The target was a pentapeptide repeat-containing protein from Archangium, or possibly one domain of it.

Target sequence: MWPGNIFFENREIEDEQVELAGAEDQLVYFGPNLTLRRCKVVVRVPGSRLIIRQPRLIDCTIEFKQELRNHRGWVSAVLEGCRFKGRMLGCDFGPFPGYSTGGEHGQVENCDFSEARLDACRFHGCDPRTLRMPRWPCFTFVEPSKNAAELSQLEWPGLFGKVVVAGLGAQPASATGLTYHAPSVAKRMGTTPDELRAILEGLDCIIL

The site was a patch of helices, strands and loops, approached by a helical minibinder of 78 residues.

Starting binder sequence: SDDLSDETKEKYDKLFEMLKEYVEKDKPLDDEEYDKISEIIKELKKENGLKLIEYLRKKADDLSDDTKWRIINMVVIF

Computed backbone of the complex, before any changes:
């Protein structure tokens, strides 16, 4: 029998560094009934051991020491004035009505992702132009489902058009931002960051 | 180029069911699962990545749009 899991719950924490860490077989529960204000949250566990349950983070910095992969738990988090650092792949943030959190959805307000590396990450129920999004070599589709028809009419290099752009129309209406890391996605789609940028720079629906 | 052998269809079907299971469980992958899926996807993408994606899109037609997108996105990110 392993030691019990680690729980951050039923607390208010202010002005501290909070380490989300544990032994290899321990899960870390972040929430419920948890509010952090002006904290530095250092995430040392992989996403597979991180369970997010409606935390409220106010003016916090969140740093992932390992790449966070395919994690949807942040859609339950209330994020206000937060800064994110590290690498995130296939993650979702903000209220996502099509996804059950077992409770309330969160929100993303006045957050800063400019120091993060985001790849295939989605932002729900918030205008990405009101956030500090990572600039090139990341780029963000604003309102991907609404702009999909226009984007599909362009000639995209490699497989980017047929694979990535072709999928934009099926994004849920809640997905108001979709961010890629150009070097990573270009490599997988048989093109280059420069070829993508040449097209992306001319578009009003792109933040880069 | 549009005709897939029965052997290839079986490989694509196996991958589809594996991806659907992981997406529907809605859990982050652990390292062992990640490596296993990554190896399969990389091998099949080398043969013909566009055919793989088009096949998976068709297989996913009866799933919700988000589930379909997440299945395809796993192929995109690996």
């Amino acid at each position: 029998m392993w030691p019990g899991n680690i729980f951050f719950e039923n607390r208010e924490i202010e002005d501290e560094q909070v380490e989300l860490a544990g032994a290899e077989d321990q899960l870390v529960y972040f929430g419920p009934n948890l509010t952090l204000r002006r904290c530095k949250v250092v995430v040392r566990v992989p996403g597979s051991r991180l369970i997010i349950r409606q935390p409220r983070l106010i003016d916090c910095t969140i740093e992932f020491k390992q790449e966070l992969r395919n994690h949807r738990g942040w859609v339950s988090a209330v994020l206000e004035g937060c800064r994110f650092k590290g690498r995130m792949l296939g993650c979702d943030f903000g209220p996502f009505p099509g996804y059950s959190t077992g409770g309330e959805h969160g929100q993303v307000e006045n957050c800063d992702f400019s120091e993060a590396r985001l790849d295939a990450c989605r932002f729900h129920g918030c205008d990405p132009r009101t956030l500090r999004m990572p600039r090139w070599p990341c780029f963000t589709f604003v309102e991907p489902s609404k702009n999909a028809a226009e984007l599909s009419q362009l000639e995209w290099p490699g497989l980017f058009g047929k694979v990535v752009v072709a999928g934009l129309g099926a994004q849920p209406a809640s997905a108001t931002g979709l961010t890629y890391h150009a070097p990573s996605v270009a490599k997988r789609m048989g093109t280059t960051p420069d070829e993508l940028r040449a097209i992306l720079e001319g578009l009003d629906c792109i933040i880069l | 180029s549009d005709d897939l052998s029965d052997e290839t269809k079986e490989k694509y079907d196996k991958l589809f069911e594996m991806l659907k299971e992981y997406v529907e469980k809605d859990k982050p992958l652990d390292d062992e699962e990640y490596d296993k899926i990554s190896e399969i996807i990389k091998e099949l993408k080398k043969e013909n990545g566009l055919k793989l994606i088009e096949y998976l899109r068709k297989k996913a037609d009866d799933l919700s749009d988000d589930t379909k997108w997440r299945i395809i996105n796993m192929v995109v990110i690996f």

All structures and all shifts in binding described here came from computation, and none was checked by experiment. Each step was built on the best design so far and compared with it, and only substitutions from steps that beat it were carried forward.

## Step 1

D30L + R57Q changed the binder's loop residue Asp30, which grazed the target's Ser48, and its helix 3 residue Arg57, which hydrogen-bonded to the backbone of the target's Lys162 and Val163. Predicted binding was far weaker. No reliable bound arrangement emerged. Glutamine may have been too short to reach that backbone, but the two effects could not be separated.

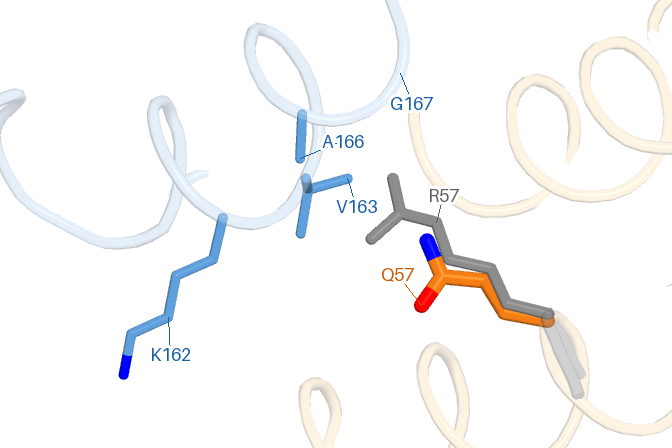
R57Q beside target Lys162, Val163, Ala166 and Gly167, with the old side chain gray, the new one orange and target residues blue. Throughout, dashed lines are the polar contacts of just the one model drawn; the text follows the consensus of the predictions, so the two can differ.

## Step 2

In G49L + V76N + F78V, the binder's Gly49, in helix 3, had no lasting contact. Its Val76, in helix 4, brushed the target's Val163, Arg188 and Met189, and its terminal Phe78 brushed that same arginine. The trio was predicted to improve binding and was kept. Leu49 packed against the target's Leu159, Asn76 made a backbone hydrogen bond with the target's Arg188, and Val78 remained peripheral. The new hydrophobic contact was a plausible contributor, though no substitution was isolated.

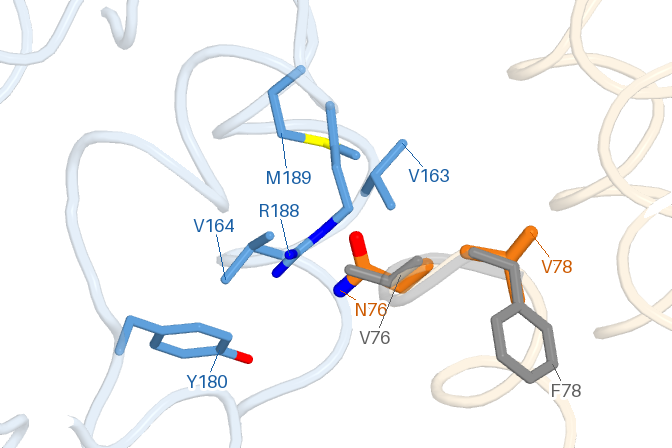
V76N and F78V with target Val163, Val164, Tyr180, Arg188 and Met189.

## Step 3

D65P replaced the binder's Asp65, which rested against the target's Ala170 from helix 4. It was predicted to be harmless but no better, and was not kept. Proline only grazed the alanine, suggesting that neither close packing nor a negative charge mattered much here.

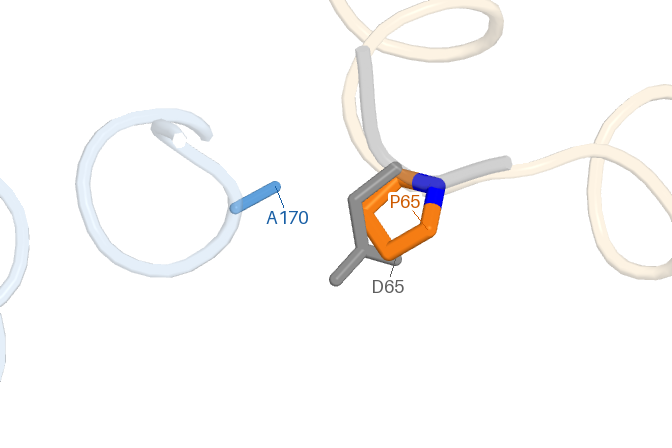
D65P beside target Ala170.

## Step 4

D61S altered a binder loop residue, Asp61, that had no consistent partner on the target. Predicted binding was essentially unchanged, and aspartate stayed. Serine found no partner either, as fits a position outside the interface.

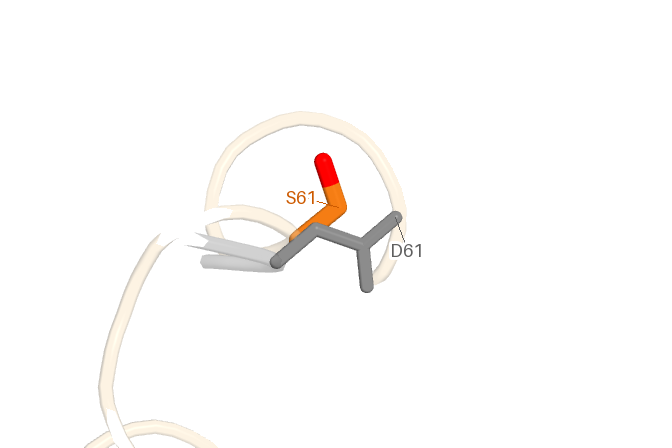
D61S, with no target residue near enough to be drawn.

## Step 5

D31E + L49I + D65L changed the binder's Asp31 in helix 2, Leu49 and Asp65. Respectively, they formed a salt bridge with the target's Arg69, packed against its Leu159 and rested on its Ala170. The variant was predicted to bind more weakly. All the new residues kept the same partners, so the contacts did not explain the loss.

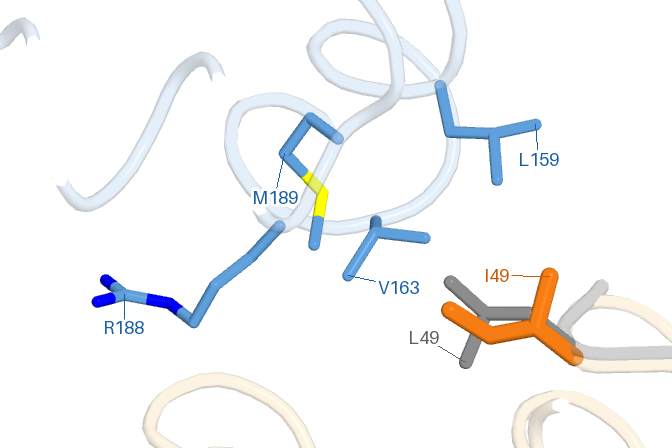
L49I among target Leu159, Val163, Arg188 and Met189.

## Step 6

L50I swapped the binder's helix 3 residue Leu50, which lay against the target's Lys162, for its isomer. This was predicted to impair binding. Yet Ile50 touched both Lys162 and Leu159 of the target, and the binder's Asn76 gained packing on the target's Val163. The contacts offered no explanation; isoleucine, branched close to the backbone, may have suited the helix less well.

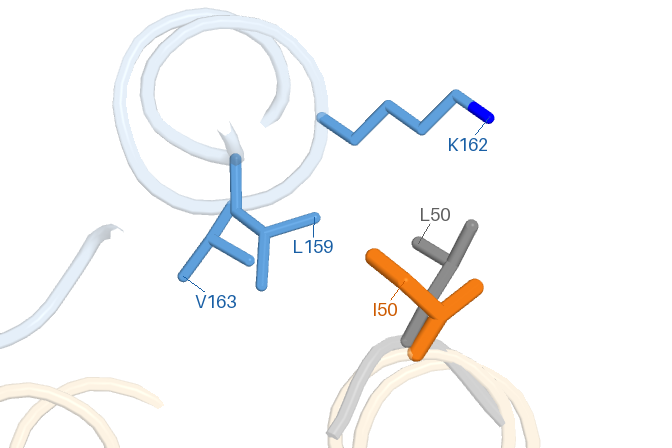
L50I with target Leu159, Lys162 and Val163.

## Step 7

D26M + W69E replaced the binder's loop residue Asp26, which formed a salt bridge with the target's Arg72 and both hydrogen-bonded to and packed against its Tyr99. It also replaced the binder's Trp69, in helix 4, which lay against the target's Arg122 and Gln171. The pair was predicted to be very harmful. The binder could no longer be placed with confidence. Losing the charge pair, the broad aromatic surface or both could have been responsible.

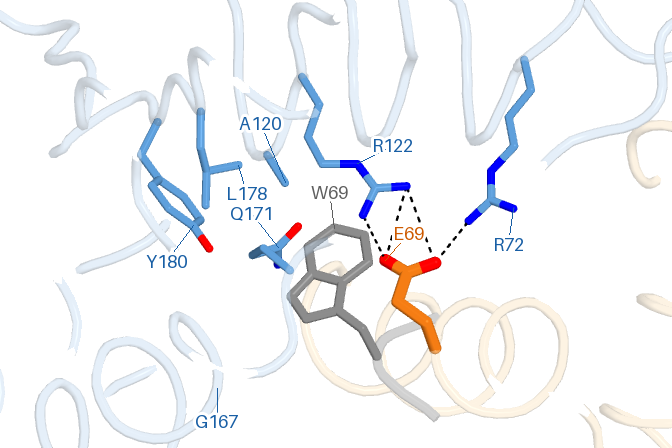
W69E near target Arg72, Ala120, Arg122, Gln171 and Leu178.

## Step 8

I77Y changed the binder's Ile77, which packed from helix 4 against the target's Leu89. Predicted binding was weaker. Tyrosine touched the target's Asn70, Leu89 and Gly90 and hydrogen-bonded to that asparagine. The added contacts did not account for the result, but a bulky ring with a polar tip may have fitted less comfortably than a compact aliphatic group.

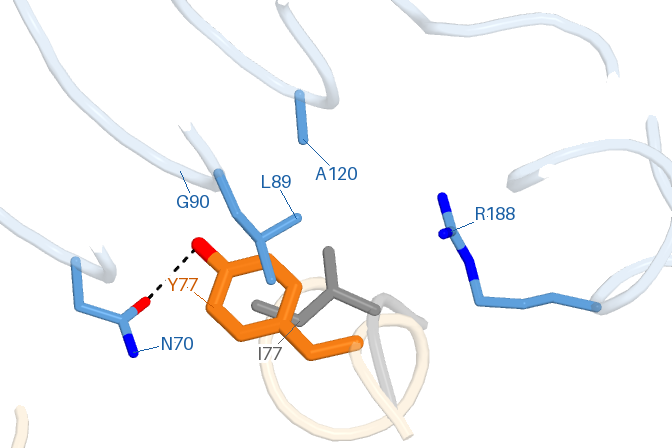
I77Y with target Asn70, Leu89, Gly90, Ala120 and Arg188.

## Step 9

L49G + R57K + W69Y altered the binder's Leu49, Arg57 and Trp69. On the target, these respectively engaged Leu159, the backbone of Lys162 and Val163, and Arg122 with Gln171. The variant was predicted to bind much more weakly. Gly49 and Lys57 made no lasting contact, while Tyr69 retained only the target's Arg122. Lysine kept the charge but lacked arginine's forked hydrogen-bonding group, and tyrosine offered a smaller ring. Any of these losses could have contributed.

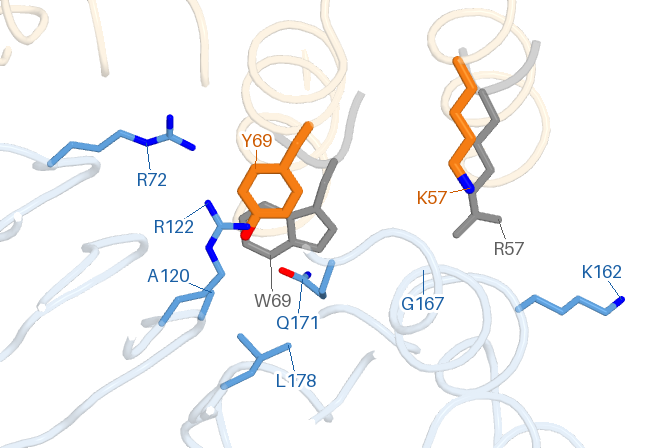
W69Y and R57K near target Arg122, Lys162, Gly167 and Gln171.

## Step 10

Y34R + L50R + I53V changed the binder's Tyr34 in helix 2 and its Leu50 and Ile53 in helix 3, which packed on the target's Arg69, Lys162 and Val163, respectively. This was predicted to impair binding severely. Arg34 and Val53 made only glancing contacts, and Arg50 put a positive charge against the target's Lys162. The binder's Asp31 lost its salt bridge, and its Asp26 stopped packing on the target's Tyr99. Repulsion between the added arginines and the target's basic residues was a likely factor.

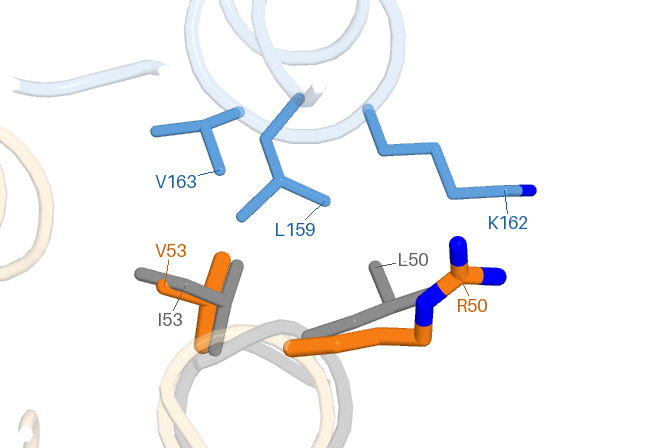
L50R and I53V with target Leu159, Lys162 and Val163.

## Step 11

D66T replaced the binder's Asp66, in helix 4, which formed salt bridges with the target's Arg72 and Arg122 and packed against its Phe96. This single substitution was predicted to be very harmful. Threonine touched the target's Phe96 and Tyr99 but could not form the salt bridges, and packing by the binder's Asp26 and Asp65 also lapsed. The target's paired arginines apparently needed a carboxylate here.

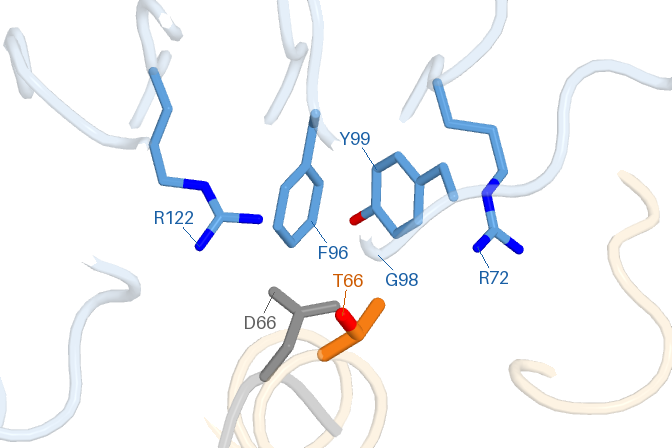
D66T among target Arg72, Phe96, Tyr99 and Arg122.

## Step 12

I53V + M74F changed the binder's Ile53, packed against the target's Val163, and its helix 4 residue Met74, which skimmed the target's Asn70. The variant was predicted to bind more tightly and became the best design so far. Val53 and Phe74 kept those same contacts, and the binder's Asn76 added a hydrogen bond to the target's Arg188. A subtle repacking was possible, but neither substitution could be credited alone. Valine's presence here suggested that the arginines had been the problem in step 10.

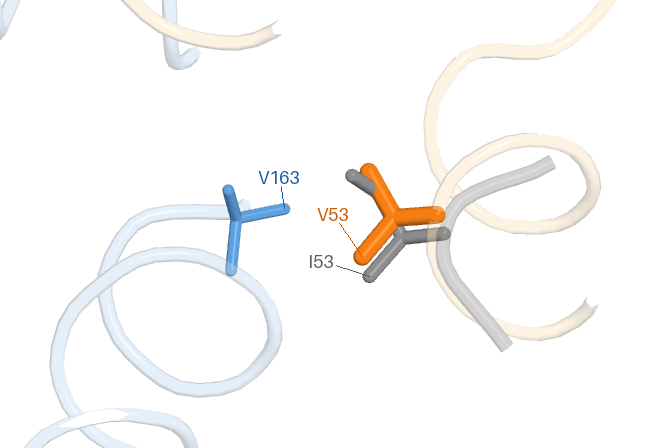
I53V beside target Val163.

## Step 13

N76V restored the binder's starting residue in place of Asn76, which hydrogen-bonded to the target's Arg188. The reversal was predicted to be helpful and was carried forward. Valine lay lightly against the target's Val163, Val164, Val185, Arg188 and Met189. This largely nonpolar setting probably suited it better than an amide, which is costly to strip of water. The gain in step 2 may therefore have come despite the asparagine.

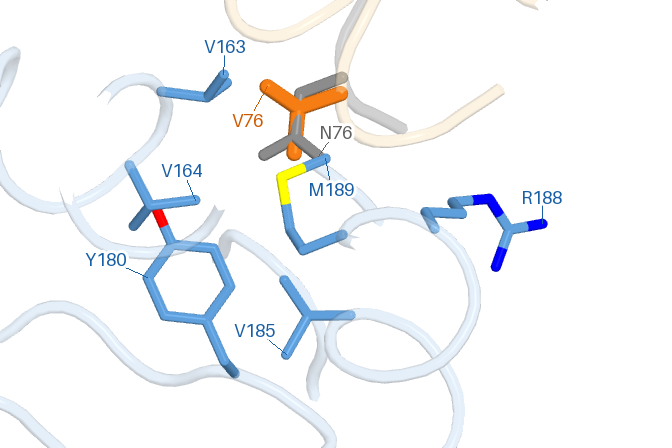
N76V among target Val163, Val164, Val185, Arg188 and Met189.

## Step 14

Y34K + N73I replaced the binder's Tyr34, which lay against the target's Arg69, and its helix 4 residue Asn73, which brushed the target's Gly90 and Ala120. Predicted binding was much weaker. Ile73 packed on that alanine, but Lys34 had no stable partner. The binder's Asp26 lost its salt bridge, and its Pro28 left the target's Gly47 and His71. As in step 10, a positive charge near the target's Arg69 was suspect, although the isoleucine might also have displaced the binder.

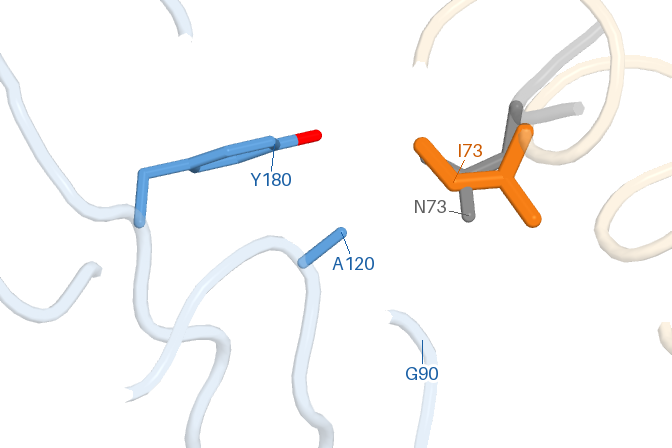
N73I with target Gly90, Ala120 and Tyr180.

## Step 15

L29W enlarged the binder's loop residue Leu29, which lightly touched the target's Ser48 and Arg69. It was predicted to be harmful. Tryptophan packed on the target's Asn70, while the binder's Pro28 shifted from the target's Gly47 and His71 to its Ser48, and the binder's Asp26 lost its salt bridge. The new contact apparently came at the cost of the loop's position.

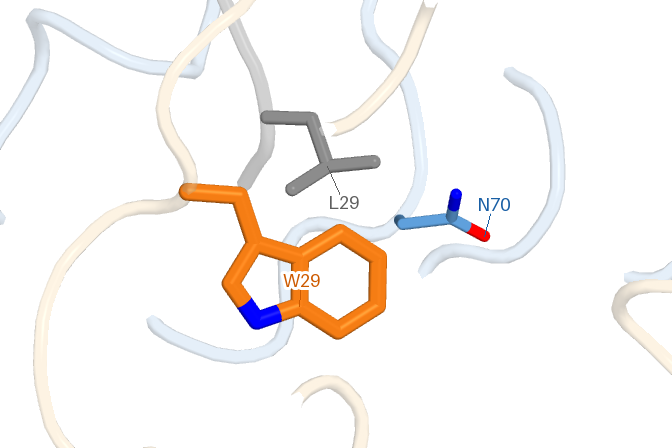
L29W beside target Asn70.

## Step 16

K45Q neutralized the binder's Lys45, in helix 2, which just reached the target's Arg188. It was predicted to be neutral for binding and was not adopted. Glutamine made no lasting contact, suggesting a marginal position. Elsewhere, the binder's Pro28 and Leu29 gained contacts with the target's Ser48 and Arg69, without evident benefit.

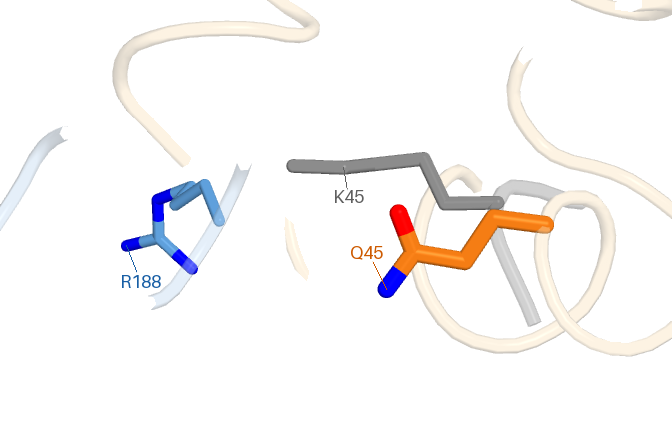
K45Q near target Arg188.

## Step 17

R57F + F74M + V76L changed the binder's Arg57, hydrogen-bonded to the target's backbone, its Phe74, which skimmed the target's Asn70, and its Val76, loosely set beside the target's Val163 and neighbors. The combination was predicted to impair binding greatly. Leu76 packed on the target's Val163 and made a backbone hydrogen bond with its Arg188, but Phe57 and Met74 had no steady partners. The binder's Asp26 also lost its hydrogen bond to the target's Tyr99. Removing Arg57 was a likely cause, consistent with steps 1 and 9, although it was never tested alone.

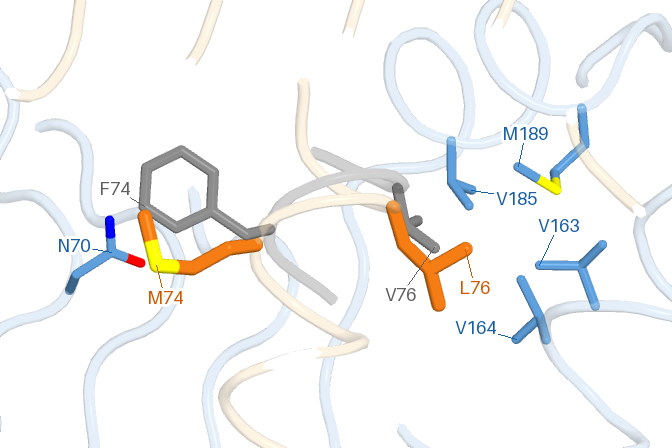
V76L and F74M with target Asn70, Val163, Val164, Val185 and Met189.

## Step 18

L29E put an acid in place of the binder's Leu29, which grazed the target's Ser48 and Arg69. The variant was predicted to bind more weakly. Glu29 formed a salt bridge with that arginine, and the binder's Asp31 hydrogen-bonded to the serine. However, the binder's Asp26 lost hold of the target's Tyr99, and its Pro28 traded the target's Gly47 for Ile51. As with tryptophan, rearranging the loop seemed to outweigh the new contacts.

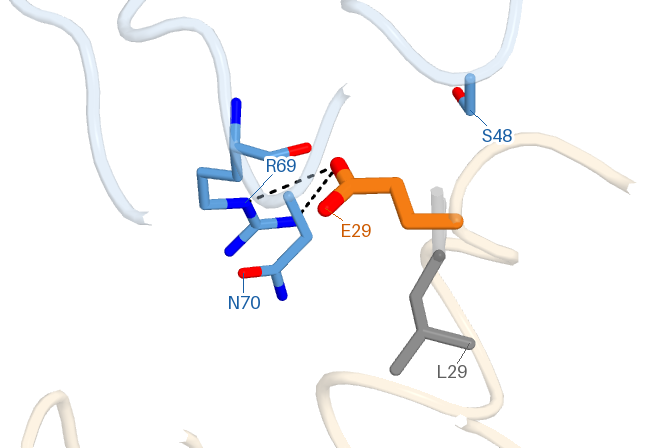
L29E with target Ser48, Arg69 and Asn70.

## The final design

The best design overall came from step 13 and differed from the start by G49L + I53V + M74F + F78V. It was predicted to bind much more tightly than the starting binder, with a confidently modelled interface.

Final binder sequence: SDDLSDETKEKYDKLFEMLKEYVEKDKPLDDEEYDKISEIIKELKKENLLKLVEYLRKKADDLSDDTKWRIINFVVIV

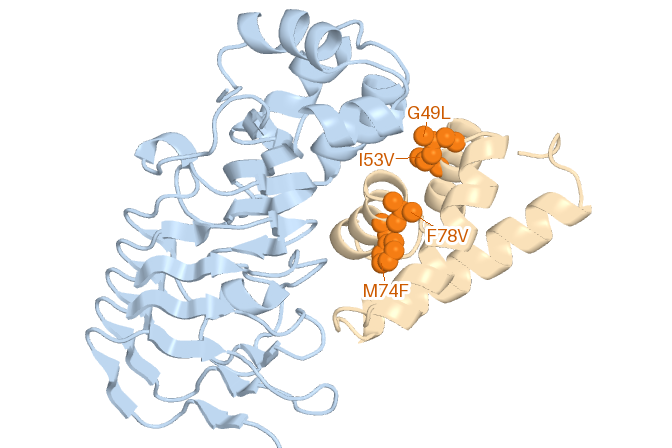
The final complex, with the target pale blue, the binder pale orange and side chains that differ from the start as orange spheres.

## What this target wants

The predictions favored acidic binder residues facing the target's arginines. The clearest case was Asp66, paired with the target's Arg72 and Arg122. The binder's Asp26 also paired with the target's Arg72, and its Asp31 with the target's Arg69.

Against the target's Leu159, Lys162 and Val163, they favored the binder's aliphatic Leu49, Leu50 and Val53. Nearby, binder position 76 did better with valine than asparagine, and position 77 with isoleucine than tyrosine. The binder's aromatic Tyr34 and Trp69, which lay against arginines, and its backbone-binding Arg57 also looked worth preserving, though each was changed only alongside other positions.

The predictions argued against adding positive charge at binder positions 34 and 50, removing the carboxylate at 66, or disturbing the loop around Pro28 and Leu29. Positions 45, 61 and 65 tolerated the single substitutions tried. An extra contact was no guarantee of stronger predicted binding, especially when existing ones were lost to make it.